Tuning a nanobody against NADH-quinone oxidoreductase subunit C

The target was subunit C of NADH-quinone oxidoreductase, the respiratory enzyme also known as complex I, from Planctomycetota. The site spanned helices, a short stretch of strand and neighboring loops, mixing hydrophobic side chains with charged ones. The binder was a nanobody of 123 residues.

Target sequence: MPANYFVPLQQKFGDAVRVEEFRDNLRVIVTAEKIYAVLTTLKDQFGFNMLADLAGIDYLGYPDATDRFAVVYVLMNANTAERIFVKTYVNDPDPELPTVTNLWRGADWMEREVFDMFGITFPGHPDLRRILMPTEFTSFPLRKDYPLRGSGERHNFEKLTRAEG

Starting nanobody: QVQLVESGGGLVQAGGSLRLSCAASGRTSSIDAMAWFRQAPGKEREFVAAVYWNGRTYYADSVKGRFTISRDNAKNTVFLQMNSLKPEDTAVYYCAAADRSKGPSIKSGDGYWGQGTQVTVSS

A model of the two together, with the target as the first chain:
Amino acid sequence: MPANYFVPLQQKFGDAVRVEEFRDNLRVIVTAEKIYAVLTTLKDQFGFNMLADLAGIDYLGYPDATDRFAVVYVLMNANTAERIFVKTYVNDPDPELPTVTNLWRGADWMEREVFDMFGITFPGHPDLRRILMPTEFTSFPLRKDYPLRGSGERHNFEKLTRAEG
Amino acid sequence: QVQLVESGGGLVQAGGSLRLSCAASGRTSSIDAMAWFRQAPGKEREFVAAVYWNGRTYYADSVKGRFTISRDNAKNTVFLQMNSLKPEDTAVYYCAAADRSKGPSIKSGDGYWGQGTQVTVSS
């Protein structure tokens, strides 16, 4: 399917939006500042009415990475079956992205999962709290720098970051 | 409201395999994620593996490549296939479950935990 959304996105958002080709997929890379507006445009103007997935990535230790974290949004147009991957980068010390629970109700759980594992926060989320990690765990288990040099949690729960690699 | 029962633990020699099961009963329709934790004598309880509602799995670095978590949603049962076992894997393994409906939070010791199953790996 031709990517009929890309030219209008670049016309509206300029350098905040770029496209990268990865094997059989296009990835729309968006700055954190414009991510909410871009996602809104994709939903409202190009029919991406489903959020199929929302996943976090920790790039610590990747040789070519210039950013610490990413969040990938997998959007789907239920009428055309078209899928699009939208990626944005966020960094320490306070990695955060605006919630998209107002765009897709399914984002509620997915943002909580990312928070639980990576510590990326989502301002505007109605109830951002941990899911599986006990309250005595003050660390985020999929952060790769923890606990390499300290007394805290020593486990990284990486699976999806290898698939990105 | 939810009860978790672990099974499948036991004694195994290094290099061997075990498969743990955790069966959830009661108000299981609210369970959206399940996990395994373990606690060795004299050590803090540590994360092992988790599976979320969307099928996504996570593993501690110490078990990645050797352990596989899976879930049978029809029965609300989670499994931990443990291969290439080492003496360092010796611990009580605890199952945990998450409820995301209507705003509950998970608290250590107060949430949905099983009573544990002992895994002992001999040299």

Residues are numbered sequentially along each chain, without an antibody numbering scheme. In the starting model, the nanobody's three binding loops, CDR1 to CDR3, gathered around target Trp109, Ile131 and Leu132. CDR2 also reached the target's acidic Asp53 and Glu113, while the framework covered target Met133 and Pro134.

All structures, and all verdicts on whether binding rose, fell or held steady, were computed rather than measured. Each variant was made from the best design so far, called the template, and compared with it.

The first variant combined Y52F in CDR2 with S101E in CDR3, and the bottom line was improved predicted binding. Binder Tyr52 had rested against target Glu113, Met117, Ile131 and Leu132 and hydrogen-bonded to Asp116. Phenylalanine kept the packing and gave up the bond, suggesting that the hydroxyl was dispensable in this largely nonpolar spot. Position 101 had no steady contact before or after, and the pose shifted, so neither substitution could take sole credit. Both entered the template.

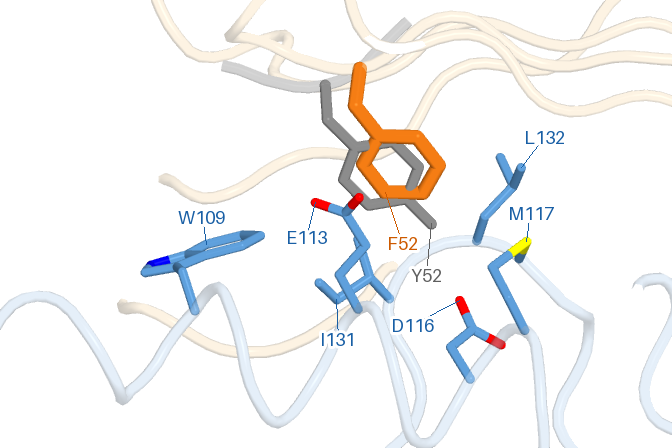
Y52F, with the old side chain in gray, the new one in orange, and target Trp109, Glu113, Asp116, Met117, Ile131 and Leu132 in blue. Each close-up shows one of several predicted models, with close polar atoms joined by dashes; the text counts only contacts that most of the models share.

Following P104Y and K107E, both in CDR3, the modelled complex showed impaired binding. Neither position held a steady contact with the target in either design, so direct contacts did not explain the loss. The pose moved, perhaps because removing a rigid proline or reversing a charge altered the loop. The template stayed as it was.

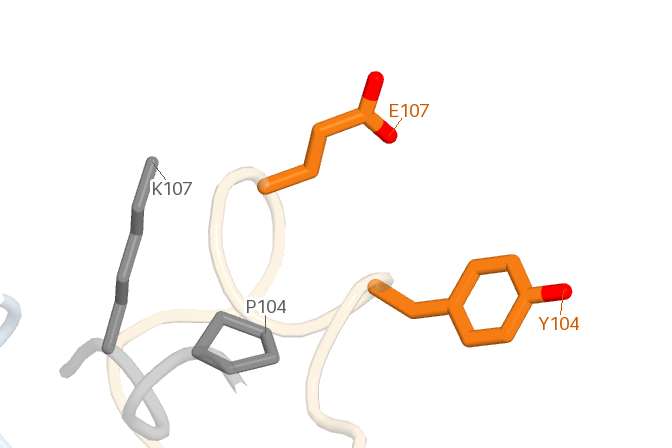
P104Y and K107E, with the old binder laid onto the new pose.

With F52H in CDR2 and R100G in CDR3, predicted affinity fell far below the template's. Binder Phe52 had occupied the patch around target Met117 and Leu132, and binder Arg100 had leaned on target Trp109. The variant could not be placed reliably on the target. Histidine is more polar than phenylalanine, and glycine removes a side chain while loosening the backbone, so either could have been responsible. Both were dropped.

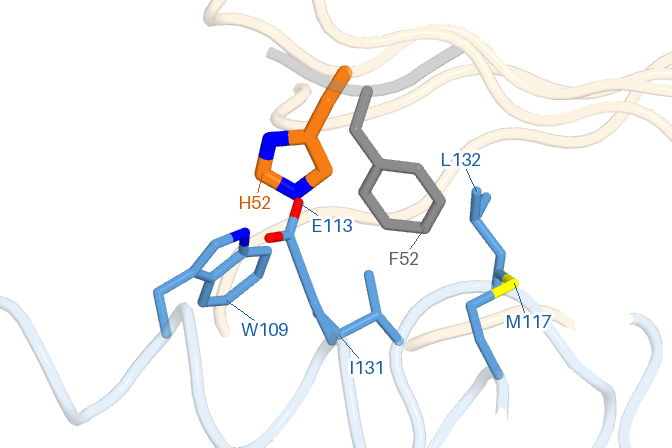
F52H, shown with target Trp109, Glu113, Met117, Ile131 and Leu132.

S105N and S108T versus the template: about equivalent in predicted binding. These CDR3 serines had only grazed the target, Ser105 at Arg129 and Ser108 along Pro134 to Glu136. Afterward, Asn105 brushed target Pro134 and Thr135, and Thr108 had no lasting contact. Exchanging small polar residues at the rim probably left little to gain or lose, and the template was kept.

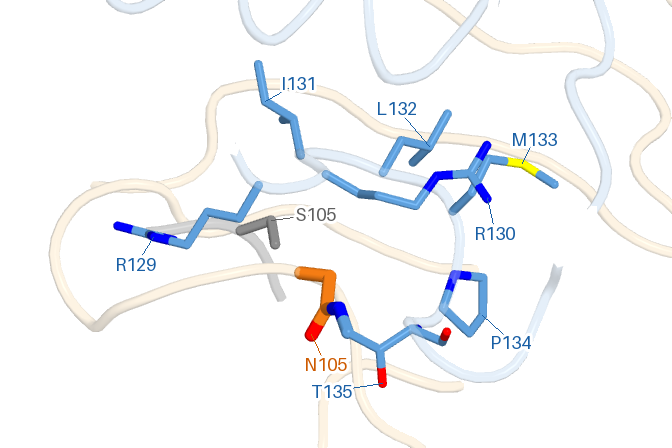
S105N, shown with the target stretch from Arg129 to Thr135.

The bottom line on S105A and S108K was that computed binding was essentially unaffected. In place of the serines' glancing contacts, Ala105 just reached target Pro134 and Lys108 found no steady partner. These positions seemed to tolerate both a lost hydroxyl and an added charge. Neither substitution was carried forward.

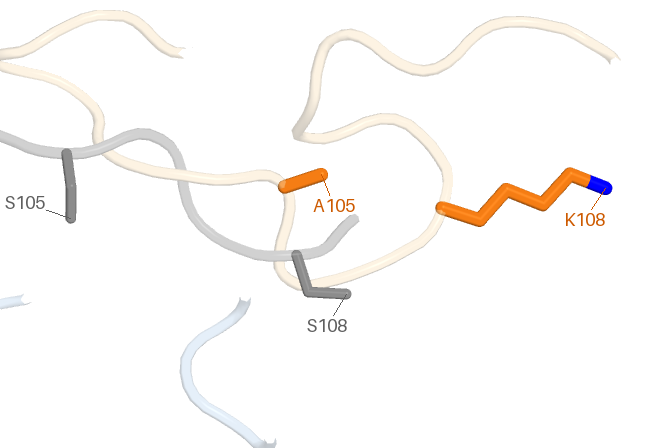
S105A and S108K, with the old binder superimposed on the new pose.

Following Y59E in CDR2, the complex showed improved predicted binding. Tyrosine and glutamate alike only skimmed target Leu142, so the position's own contacts offered no explanation. However, the pose shifted, and the binder's framework Phe47 came to rest on that same leucine. The benefit may therefore have been indirect, arising from a better seating of the framework. Glu59 joined the template.

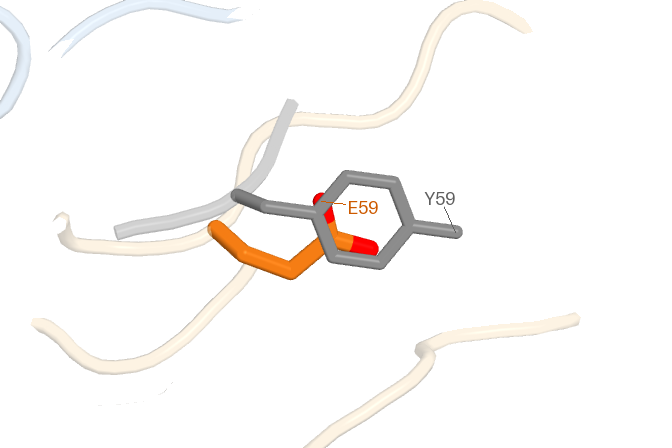
Y59E in close-up, with no target residue near enough to be drawn.

For F52W in CDR2 and R100K in CDR3, expected affinity was diminished relative to the template. The larger Trp52 reached target Trp109 but left Met117. Lys100 still lay against Trp109 and kept its backbone hydrogen bond to target Arg112, but lost the one Arg100 had by then formed to target Arg129. Elsewhere, binder Ile106 gained packing on target Pro134, while binder Phe47 lost target Leu142 and binder Arg56 lost its hydrogen bond to the backbone of target Leu54. The bulkier ring may have unsettled its neighbors, though its effect was not isolated. The pair was discarded.

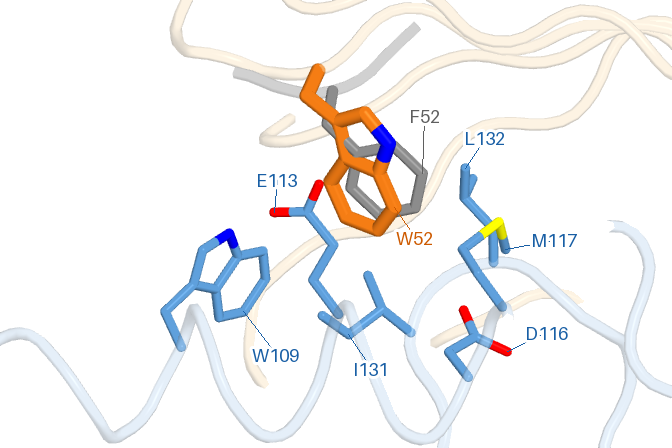
F52W, shown with target Trp109, Glu113, Asp116, Met117, Ile131 and Leu132.

Against the template, R100V with I106F was predicted to bind far more weakly. In CDR3, Arg100 had engaged target Trp109, Arg112 and Arg129, while Ile106 had touched target Phe137 and bonded through its backbone to Glu136. No dependable pose emerged for the variant. A short, branched valine may have been unable to cover the tryptophan as arginine did, or a rigid ring may have fitted poorly at 106. The template was unchanged.

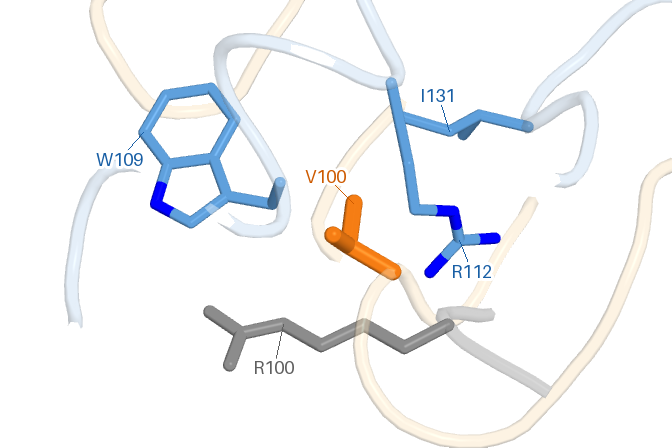
R100V, shown with target Trp109, Arg112 and Ile131.

For W53Y in CDR2 and A98K in CDR3, the verdict was much poorer predicted binding. Binder Trp53 had packed against target Trp109, and binder Ala98 against target Ile131 and Leu132. The new complex was too uncertain for its contacts to be read. Forcing a long, charged lysine against hydrophobic side chains was a plausible cause, although the smaller ring at 53 could have contributed. Neither was kept.

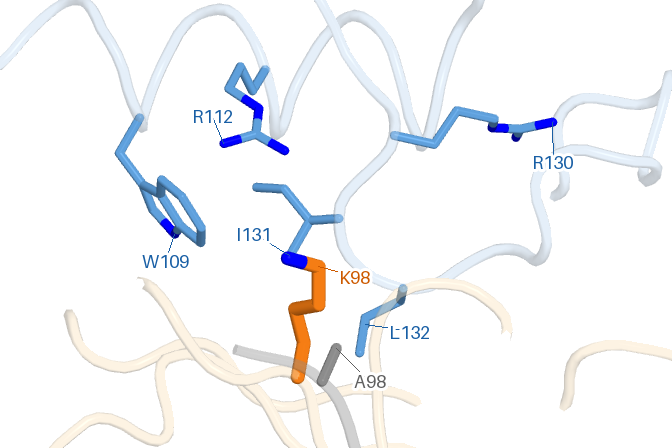
A98K, shown with target Trp109, Arg112, Arg130, Ile131 and Leu132.

Following N54L in CDR2 and K102R in CDR3, modelled binding improved. Binder Asn54 had lightly touched target Asp53 and Glu113, whereas leucine brushed Met110, a more natural partner for a nonpolar side chain. Position 102 lost its faint contact with target Arg129. The firmer gains lay elsewhere, with binder Tyr58 meeting target Phe118 and binder Ile106 meeting target Pro134, which suggested a subtle tightening of the fit. Both substitutions went into the template.

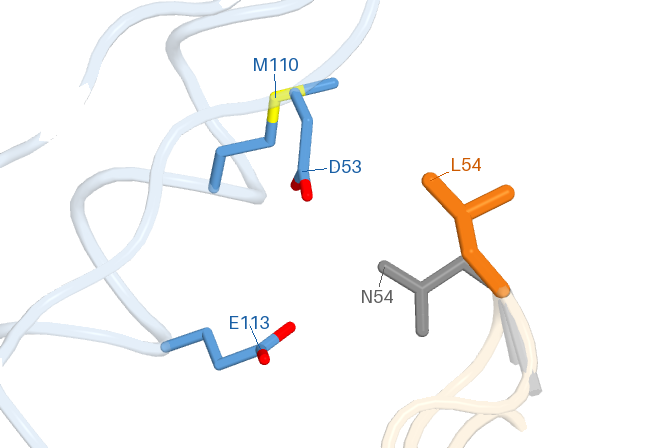
N54L, shown with target Asp53, Met110 and Glu113.

With R56K in CDR2 and I106L in CDR3, predicted affinity improved over the template. Lys56 preserved arginine's salt bridges to target Asp53 and Glu113 and its hydrogen bond to the backbone of target Leu54, but no longer touched Ala55. Binder Tyr58 also lost target Phe118. Leu106 kept target Pro134 and Phe137, traded a backbone hydrogen bond to Glu136 for packing against it, and reached Phe157. Leucine's different branching may have suited this proline and aromatic surface, though the substitutions were only tested together. Both were adopted.

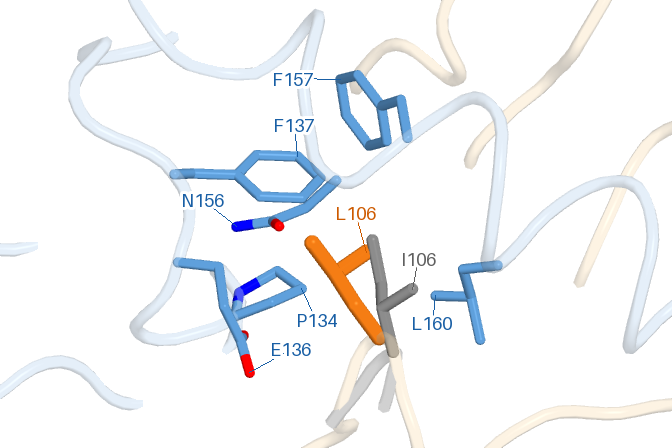
I106L, shown with target Pro134, Glu136, Phe137, Asn156, Phe157 and Leu160.

A33D in CDR1 and S105H in CDR3 versus the template: far weaker predicted binding. Binder Ala33 had sat against target Leu132, while Ser105 had only grazed target Glu136 and Glu164. The variant had no trustworthy placement. Since position 105 had already tolerated other residues, the likelier cause was the cost of burying aspartate's charge against a leucine, although histidine could not be ruled out. The template stood.

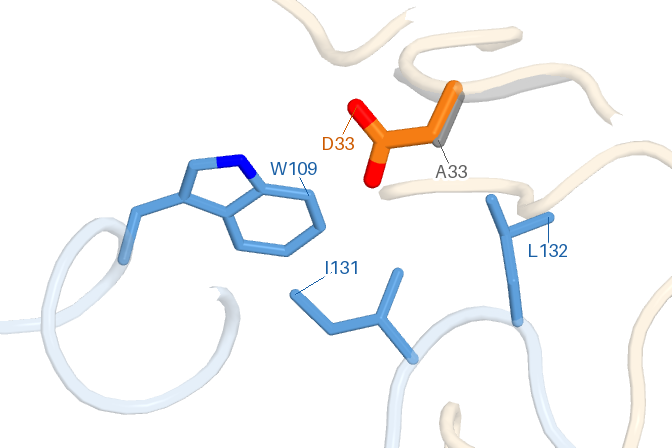
A33D, shown with target Trp109, Ile131 and Leu132.

The bottom line on L54S in CDR2 and P104F in CDR3 was much poorer computed binding. Position 54 swapped a light touch on target Met110 for one on Glu113. Binder Pro104 had by now settled against target Leu132, whereas Phe104 lay on Pro134 and formed a backbone-to-backbone hydrogen bond with Thr135. The pose shifted. Although binder Phe52 gained target Trp109, binder Phe47 lost target Met117 and Leu142, and binder Glu101 lost a salt bridge it had acquired with target Arg129. As with P104Y, replacing proline with an aromatic residue may have reshaped CDR3. The pair was set aside.

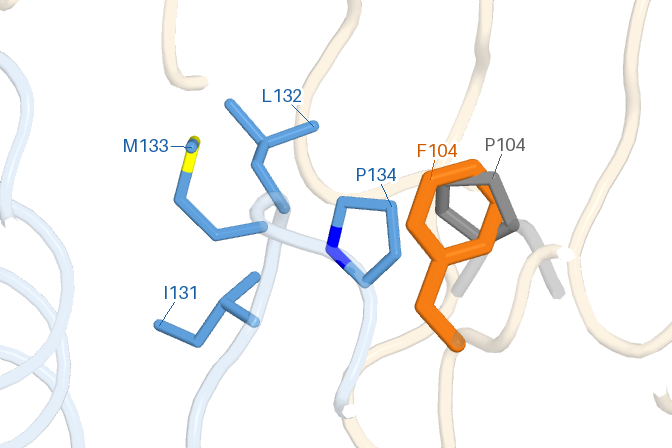
P104F, with the old binder laid onto the new pose beside target Ile131, Leu132, Met133 and Pro134.

Following M34I in CDR1 and L106Y in CDR3, the complex showed impaired predicted binding. Position 34 remained in marginal contact with target Leu132. Tyr106 touched target Glu136 and bonded to it through the backbone, but gave up leucine's packing on Pro134, Phe137 and Phe157. That lost hydrophobic contact seemed the more likely explanation. Neither substitution was retained.

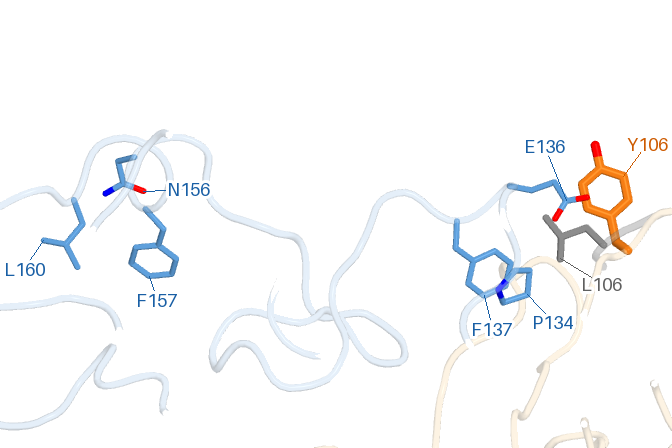
L106Y, shown with target Pro134, Glu136, Phe137, Asn156, Phe157 and Leu160.

With A50I alone, in CDR2, expected affinity was greatly diminished versus the template. Binder Ala50 had made only slight contact with target Leu132, yet isoleucine left the complex without a credible pose. There was probably no room for a larger, branched side chain, either against the target or among the binder's own residues. A light contact evidently did not guarantee spare space, and alanine stayed.

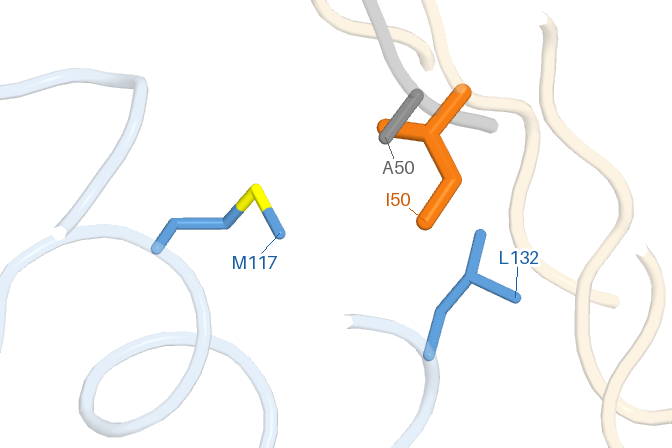
A50I, shown with target Met117 and Leu132.

Compared with the template, R100M with E101Y in CDR3 was predicted to bind more weakly. Met100 kept the packing on target Trp109 and the backbone hydrogen bond to Arg112, but lost the bond to Arg129. Tyr101 retained its own backbone bond to target Arg129 but, being uncharged, could not replace glutamate's salt bridge. A looser hold on that arginine plausibly explained the decline, and the pair was rejected.

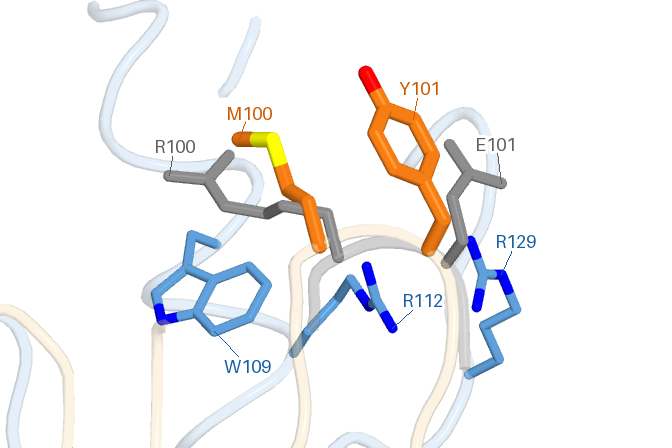
R100M and E101Y, shown with target Trp109, Arg112 and Arg129.

The best design overall carried Y52F, N54L, R56K, Y59E, S101E, K102R and I106L. It was predicted to bind far better than the starting nanobody, and its interface was modelled with confidence.

Final nanobody: QVQLVESGGGLVQAGGSLRLSCAASGRTSSIDAMAWFRQAPGKEREFVAAVFWLGKTYEADSVKGRFTISRDNAKNTVFLQMNSLKPEDTAVYYCAAADRERGPSLKSGDGYWGQGTQVTVSS

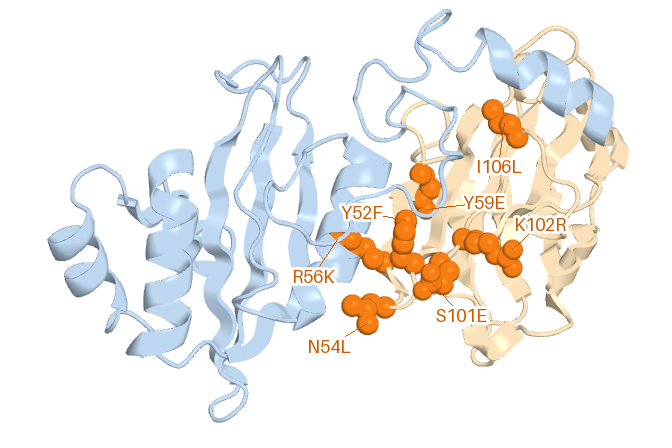
The whole final complex, with the target in pale blue, the binder in pale orange and the side chains that differ from the start as orange spheres.

Taken together, the predictions favored small, nonpolar binder residues around target Leu132, with alanine at 33, 50 and 98 and phenylalanine alongside at 52. They favored a positive charge at binder position 56 facing target Asp53 and Glu113, and leucine at 106 against target Pro134, Phe137 and Phe157. Binder Trp53 and Arg100 covered target Trp109, and binder Glu101 paired with target Arg129. The binder's Phe37, Phe47, Tyr58 and Trp113 supplied further aromatic packing but were never varied. Glutamate at 59 helped despite hardly meeting the target, while 105 and 108 tolerated some change without benefit.

The clearest thing to avoid was added bulk at binder position 50. The predictions also disfavored variants with charge at 33 or 98, histidine or tryptophan at 52, aromatic rings at 104 or 106, or any tested replacement for Arg100, though each of those lessons came from paired substitutions and was correspondingly less certain.